Biochemist: The target is 5-carboxymethyl-2-hydroxymuconate Delta-isomerase: MPQITVDYSAELDDSFDRRGFALALHPLVAETVTTKIAACKTRFRRVEDFVAGDAAAGDAVLHISIAMLPGRSEETKARLTSSVLELAAAHLGPGPDVTVHASAETRDLDPSYDKR

The starting binder is a nanobody: QWQLVESGGGLVQAGGSLRLSCTASGFTISVPNMGWYRQTAGNEREWVAFISKSGSTYYADSVKGRFTISRDNAKNTVYLQMNSLKPEDTAVYYCAAQERDTLRITHWGQGTPVTVSS

Predicted structure:
Amino acid sequence: MPQITVDYSAELDDSFDRRGFALALHPLVAETVTTKIAACKTRFRRVEDFVAGDAAAGDAVLHISIAMLPGRSEETKARLTSSVLELAAAHLGPGPDVTVHASAETRDLDPSYDKR
Amino acid sequence: QWQLVESGGGLVQAGGSLRLSCTASGFTISVPNMGWYRQTAGNEREWVAFISKSGSTYYADSVKGRFTISRDNAKNTVYLQMNSLKPEDTAVYYCAAQERDTLRITHWGQGTPVTVSS
Repeated sequence: MPQITVDYSAELDDSFDRRGFALALHPLVAETVTTKIAACKTRFRRVEDFVAGDAAAGDAVLHISIAMLPGRSEETKARLTSSVLELAAAHLGPGPDVTVHASAETRDLDPSYDKR
Repeated sequence: QWQLVESGGGLVQAGGSLRLSCTASGFTISVPNMGWYRQTAGNEREWVAFISKSGSTYYADSVKGRFTISRDNAKNTVYLQMNSLKPEDTAVYYCAAQERDTLRITHWGQGTPVTVSS
């Protein structure tokens, strides 16, 4: 059931190992929130255009949203987002000289959530 | 002003072990995230291992179970223990410091060559 969305800006095309990140992310999420690896799905959305703050040059964005069924504690959610940001840092290699504005959050899936 | 200096590279037979060190020289103010990379001639640097400020460790699939990254903050040193070495591990090994707040790689070591003979 974890539905994971990763927004990343074009500056990270060559430095962010997306596949490696997702394959490491799924075991991390499954262990942290007690679910199966097979239930984790990650999609990457390349951000075509963005503005950070006052539009100073040299910025990139990376945002990870993890949607799950409700019921995990705030402590578990905080540990998850912290671990996810560390994992993302590990998958950012050499690239353009930019500041990467990285963030992560959890969201509760709506009660209407269903899967096949 | 501060620099990263690698040491511990050399020639080793396949199946052998080496321990690389990366020491910060000069000021050491905050504990950055640290990584090891390797490079063969004509190729881009390949990520090998990463250790976060908090001590969490991550590895490339090609080295999992054989290499261990660790840090000793009292000595401002990061280590890469390389076991069960293979000829394909032959490369120049670089350490890198990643600033936690920006995720930029701000410092690179000079590199230490490792040759694994068959």

How does it sit?

Structural biologist: It covers a target helix and the following loop and strand. Numbering each chain sequentially, without an antibody scheme, CDR2 gathers around the target's helical Glu86, while CDR3 reaches from that helix to the strand at Val100. The structures are computed, and every effect on binding is judged from them rather than measured.

Biochemist: The binder's Leu103, in CDR3, rests against the target's Ala89, Leu92 and Val100. Say we introduce L103F. Gain, loss, or no real change?

Structural biologist: A predicted gain, so this candidate becomes the reference for comparisons and further edits. Phe103 keeps those contacts and adds the target's Ala88 and Ala102. The larger ring probably fills the hydrophobic space between helix and strand more completely.

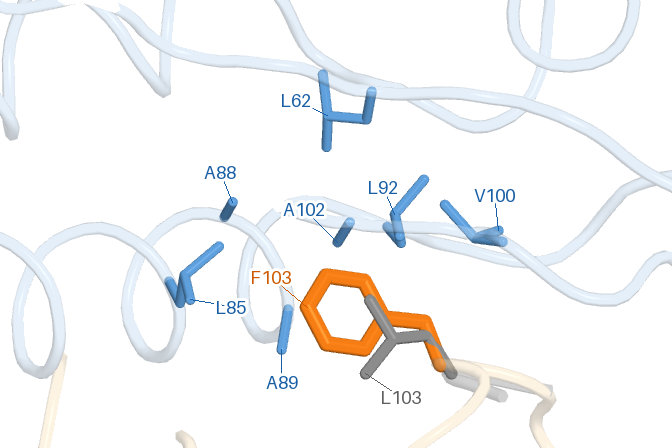
L103F, with the old side chain gray, the new one orange and target residues blue, including Ala88, Leu92 and Val100. These views use one predicted model apiece and draw its polar contacts as dashes; the discussion ignores those that don't recur across predictions.

Biochemist: Ser52 in CDR2 lies against the target's Glu86 and hydrogen-bonds to it. Where does S52R belong: stronger binder, weaker binder, or no change?

Structural biologist: Much weaker, by prediction. No reliable pose emerges, so the new contacts are unknown. Arginine complements glutamate's charge, but may be too long for a spot that suits serine.

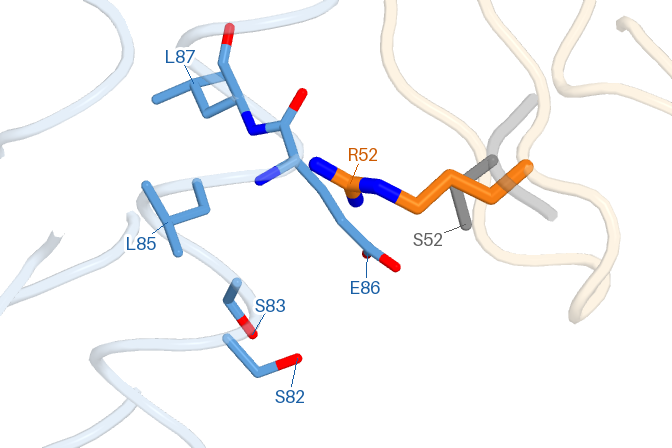
S52R laid onto the reference pose, near target Ser83, Glu86 and Leu87.

Biochemist: Ser54 in CDR2 also hydrogen-bonds to Glu86. Could S54D weaken the interaction?

Structural biologist: Yes, it is predicted to. Aspartate puts a negative charge beside the target's glutamate, probably trading a hydrogen bond for repulsion.

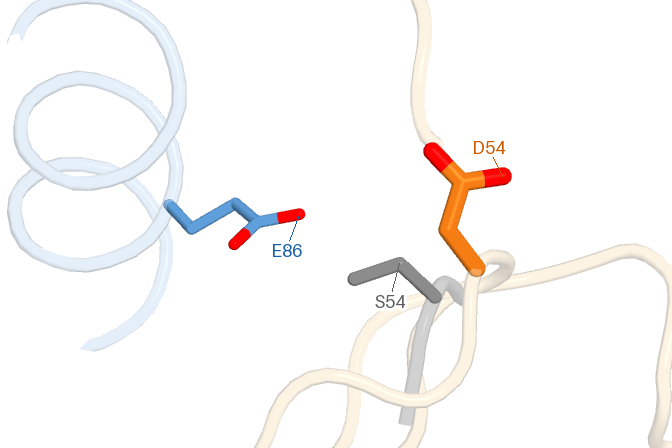
S54D beside target Glu86.

Biochemist: Say we replace that same serine through S54H. Gain, loss, or neither?

Structural biologist: A predicted loss. Histidine only grazes Glu86. Both replacements give up serine's hydrogen bond, suggesting that a small hydroxyl suits this position in the current reference.

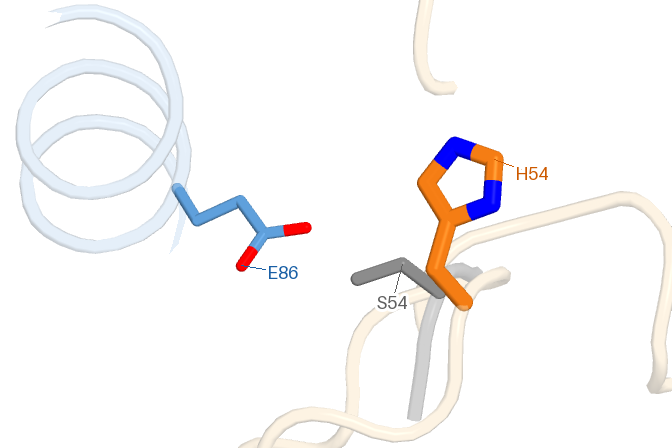
S54H beside target Glu86.

Biochemist: Arg104 in CDR3 forms a salt bridge with the target's Asp97 and touches Val98 and Thr99. Is R104P stronger, weaker, or unchanged?

Structural biologist: Weaker in the model. Proline meets the target's Leu92 instead. The binder's framework gains contacts through Tyr37 and Trp47, while its Gln98 and Thr102 lose some packing. The missing salt bridge probably matters, and proline may also constrain the loop.

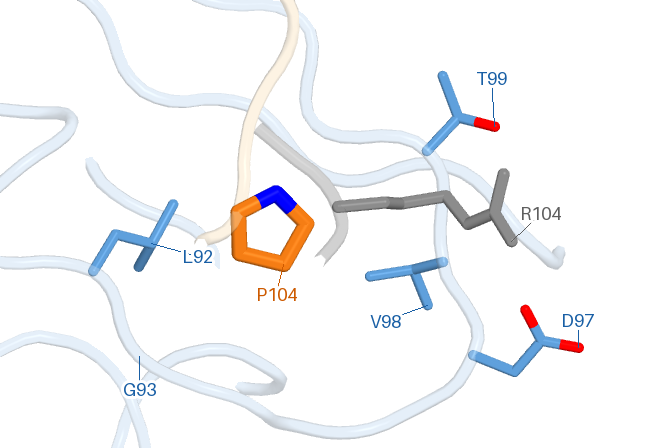
R104P with target Leu92, Asp97 and Val98.

Biochemist: Could R104Y, replacing that same salt-bridging arginine, weaken the interaction?

Structural biologist: Yes, the predicted loss is large, and the complex has no trustworthy pose. Tyrosine supplies bulk without positive charge, which may leave the target's Asp97 poorly partnered.

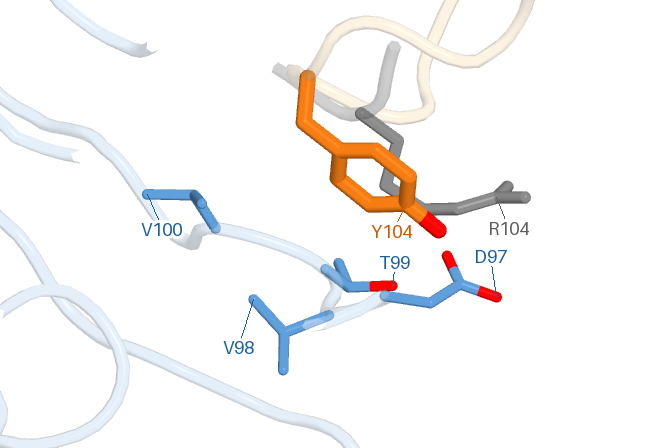
R104Y laid onto the reference pose, near target Asp97, Val98 and Thr99.

Biochemist: Gln98 in CDR3 touches the target's Ala89 and hydrogen-bonds to its backbone. Say we make Q98M. Gain, loss, or no real change?

Structural biologist: A large computed loss. Methionine still touches Ala89, and the binder's Phe50 gains contact with Glu86. But methionine lacks glutamine's amide, so the lost backbone hydrogen bond is the likely cost.

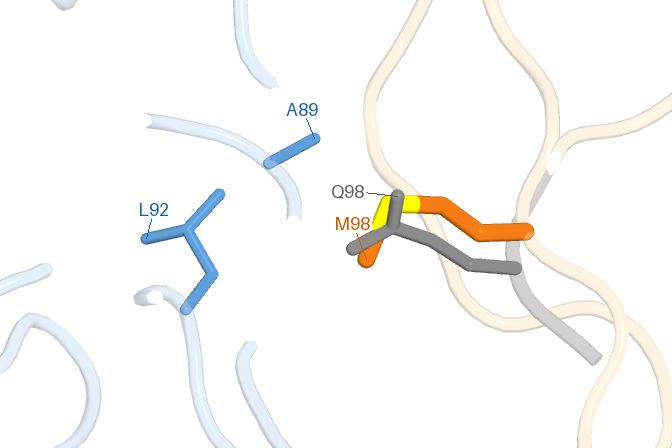
Q98M with target Ala89 and Leu92.

Biochemist: Val31 in CDR1 has no consistent target contact, and Ser56 in CDR2 hydrogen-bonds to Glu86. How would you sort V31S/S56N: stronger, weaker, or unchanged?

Structural biologist: Stronger, by prediction, and both edits join the reference. Ser31 still has no consistent contact, and Asn56 keeps the bond to Glu86. The amide may offer better geometry, but neither edit can be credited alone.

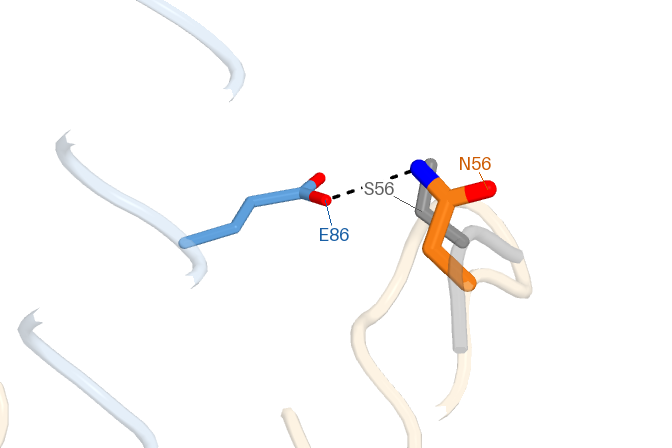
S56N, from V31S/S56N, beside target Glu86.

Biochemist: Tyr58 in CDR2 now hydrogen-bonds to the target's Glu86 and lies across Glu86, Leu87 and Ala90. Could Y58H weaken binding?

Structural biologist: Yes, sharply in the model. Histidine retains only the Leu87 contact, although the binder's Asn56 adds packing against Glu86. The smaller ring probably cannot both cover the helix and reach the glutamate.

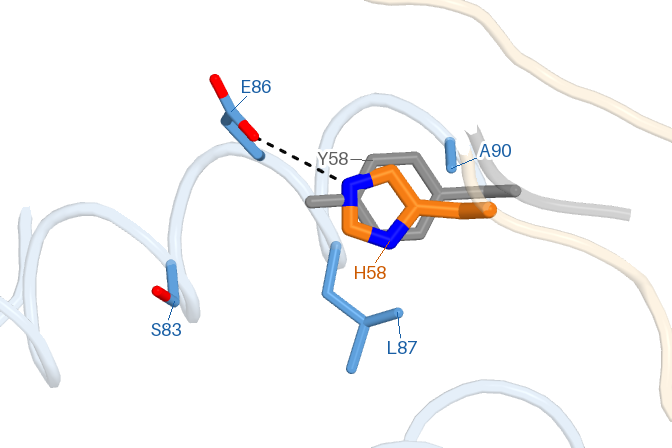
Y58H with target Glu86, Leu87 and Ala90.

Biochemist: In this reference, the binder's Arg104 pairs with the target's Asp97 and touches Val98. Say we introduce R104Y here. Gain, loss, or neither?

Structural biologist: A large predicted loss. The pose shifts, with tyrosine against the target's Leu92 and Val100. The binder's Tyr37 and Trp47 gain contacts, but its Thr102 loses both Thr99 packing and a backbone hydrogen bond to Val100. The salt bridge may help hold CDR3 in register with the strand.

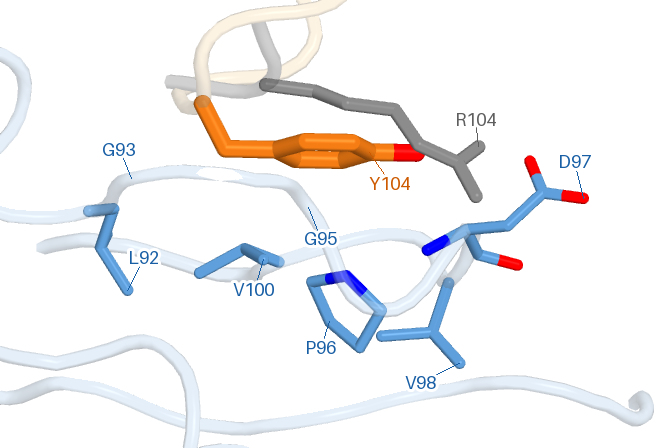
R104Y with the reference binder laid onto the new pose, near target Leu92, Asp97 and Val100.

Biochemist: Phe50 in CDR2 sits against the target's Ala89 and Ala90. Which bin for F50K: stronger, weaker, or no change?

Structural biologist: No real change is predicted, so Phe50 stays. Lysine touches Ala90 and hydrogen-bonds to the target backbone at Ala89, Ala90 and Leu92. The binder's Arg104 gains a hydrogen bond to Thr99, while its Trp47 loses contact with Ala90. Polar bonds at the helix end plausibly offset the lost aromatic packing.

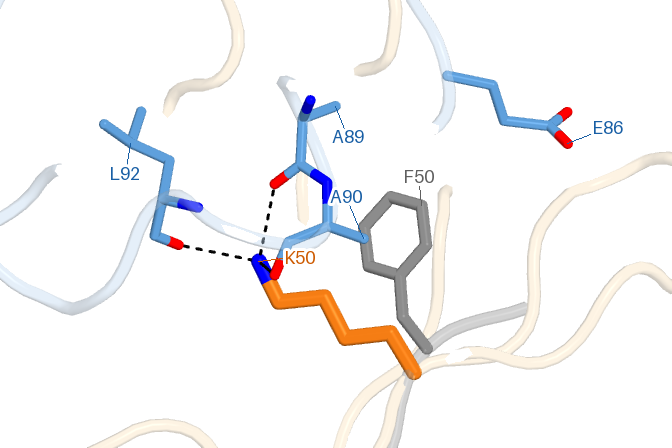
F50K with target Ala89, Ala90 and Leu92.

Biochemist: Could R104S weaken binding, given that the binder's arginine contacts Asp97 and Val98?

Structural biologist: Yes, the expected drop is large. Serine hydrogen-bonds to Asp97, and the binder's Tyr37 gains a bond to the target's Leu92 backbone. A short, neutral donor apparently cannot replace arginine's charge and reach.

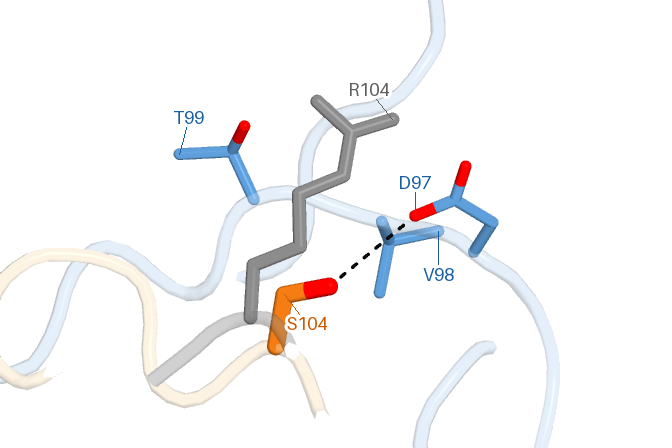
R104S with target Asp97, Val98 and Thr99.

Biochemist: Pro32 in CDR1 makes no lasting target contact. Say we engineer in P32Y. Gain, loss, or no real change?

Structural biologist: A predicted gain, and the edit enters the reference. Tyr32 makes no lasting contact either, and the binder's Ser54 loses its bond to Glu86, so the contacts don't explain the improvement.

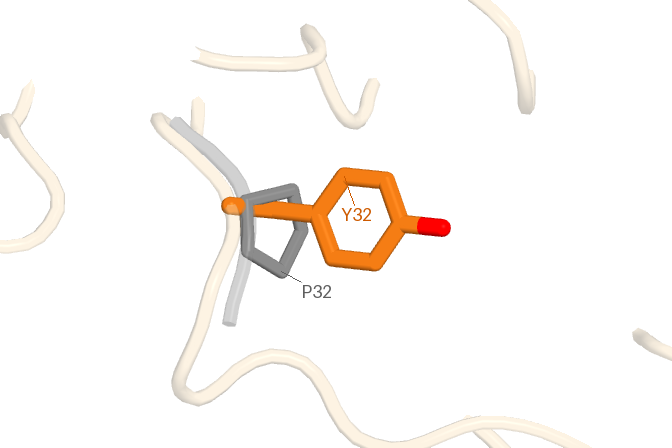
P32Y, with no target residue close enough to be drawn.

Biochemist: Glu99 in CDR3 also lacks a regular target partner. Is E99D stronger, weaker, or unchanged?

Structural biologist: About unchanged in the prediction, so Glu99 stays. Aspartate finds no partner, and the binder's Phe103 loses its contact with Ala88. Keeping the same charge at an unengaged position probably disturbs little.

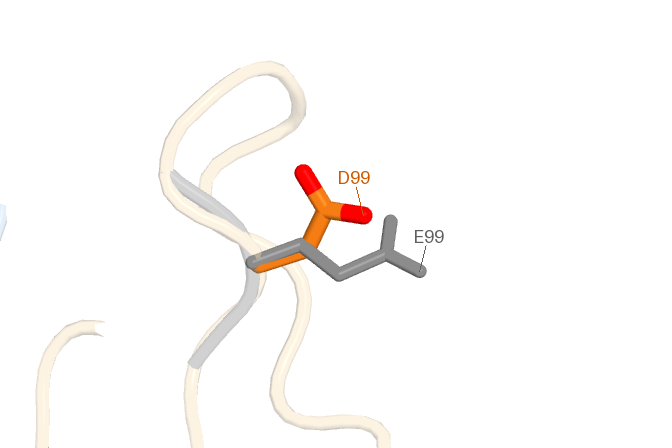
E99D, with no target residue near enough to show.

Biochemist: The binder's Asn56 hydrogen-bonds to Glu86. Its Thr102, in CDR3, touches the target's Thr99 and pairs backbone to backbone with Val100. Could N56R/T102W weaken the interaction?

Structural biologist: Yes, this candidate is predicted to be far weaker, with no dependable pose. Either bulky replacement could crowd the interface, but their effects cannot be separated.

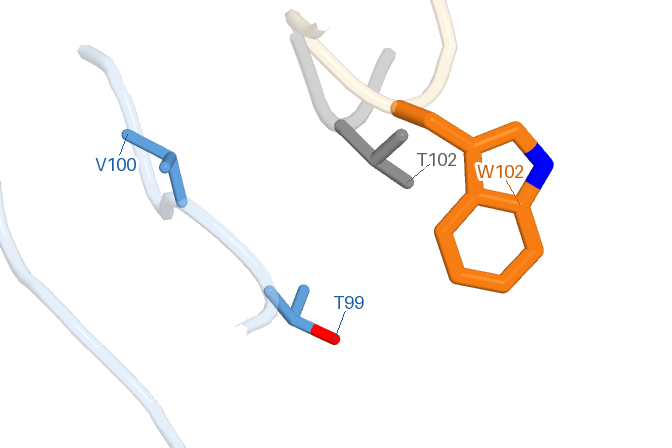
T102W, from N56R/T102W, with target Thr99 and Val100.

Biochemist: The binder's Tyr58 still bonds to Glu86 and covers it, Leu87 and Ala90. Say we make Y58S. Gain, loss, or neither?

Structural biologist: A large modelled loss. Serine merely brushes the target's Leu87, Ala90 and His91. Together with histidine's result, that suggests the position needs both a broad ring and a far-reaching hydroxyl.

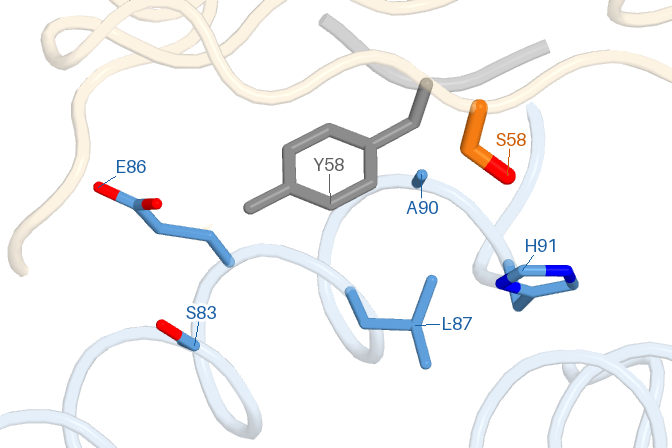
Y58S with target Glu86, Leu87, Ala90 and His91.

Biochemist: Ser52 and Asn56 in CDR2 both hydrogen-bond to Glu86. Where does S52N/N56I fall: stronger, weaker, or no change?

Structural biologist: Far weaker by prediction, and its placement is uncertain. Isoleucine's side chain cannot hydrogen-bond, and asparagine may crowd position 52. Either or both could be responsible.

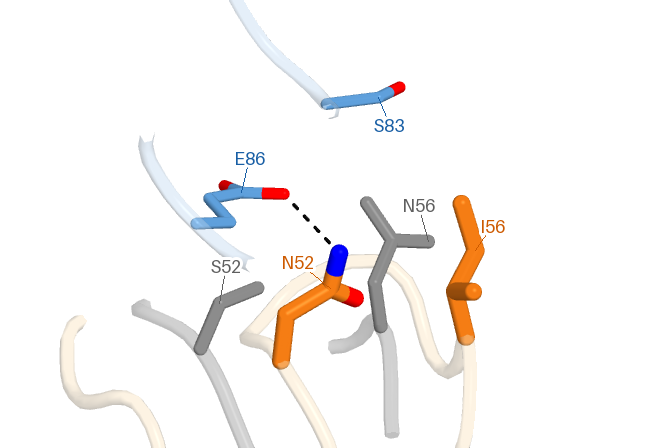
S52N/N56I with target Ser83 and Glu86.

Biochemist: Which candidate ranks best overall?

Structural biologist: The one carrying V31S/P32Y/S56N/L103F. It is predicted to bind far better than the start, with a confidently modelled interface.

Its sequence is: QWQLVESGGGLVQAGGSLRLSCTASGFTISSYNMGWYRQTAGNEREWVAFISKSGNTYYADSVKGRFTISRDNAKNTVYLQMNSLKPEDTAVYYCAAQERDTFRITHWGQGTPVTVSS

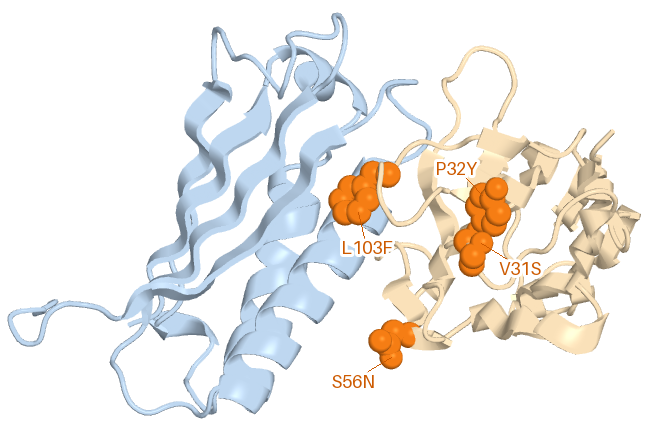
The whole final complex, with the target pale blue, the binder pale orange and side chains that differ from the start as orange spheres.

Biochemist: What does this target want from a binder?

Structural biologist: The predictions favor neutral hydrogen-bond donors around the target's Glu86: a small Ser52, a compact Asn56, and Tyr58, whose ring also covers the helix. In CDR3, they favor Gln98's amide against the target's Ala89 backbone, an aromatic Phe103 between helix and strand, and a long, positive Arg104 opposite Asp97. The binder's Thr102 supplies backbone pairing with the strand.

Around that core, the binder's Trp47 rests on the helix end, and its Tyr37, Arg45, Ile105 and Trp108 surround the target's Pro94, though no edit probes those positions. Binder position 50 accepts either phenylalanine's packing or lysine's hydrogen bonds, and Tyr32 is favored without an evident contact.

In the binder, the predictions argue against arginine at 52, aspartate or histidine at 54, smaller side chains at 58, and losing the amide at 98 or the charge at 104, even when new contacts appear elsewhere.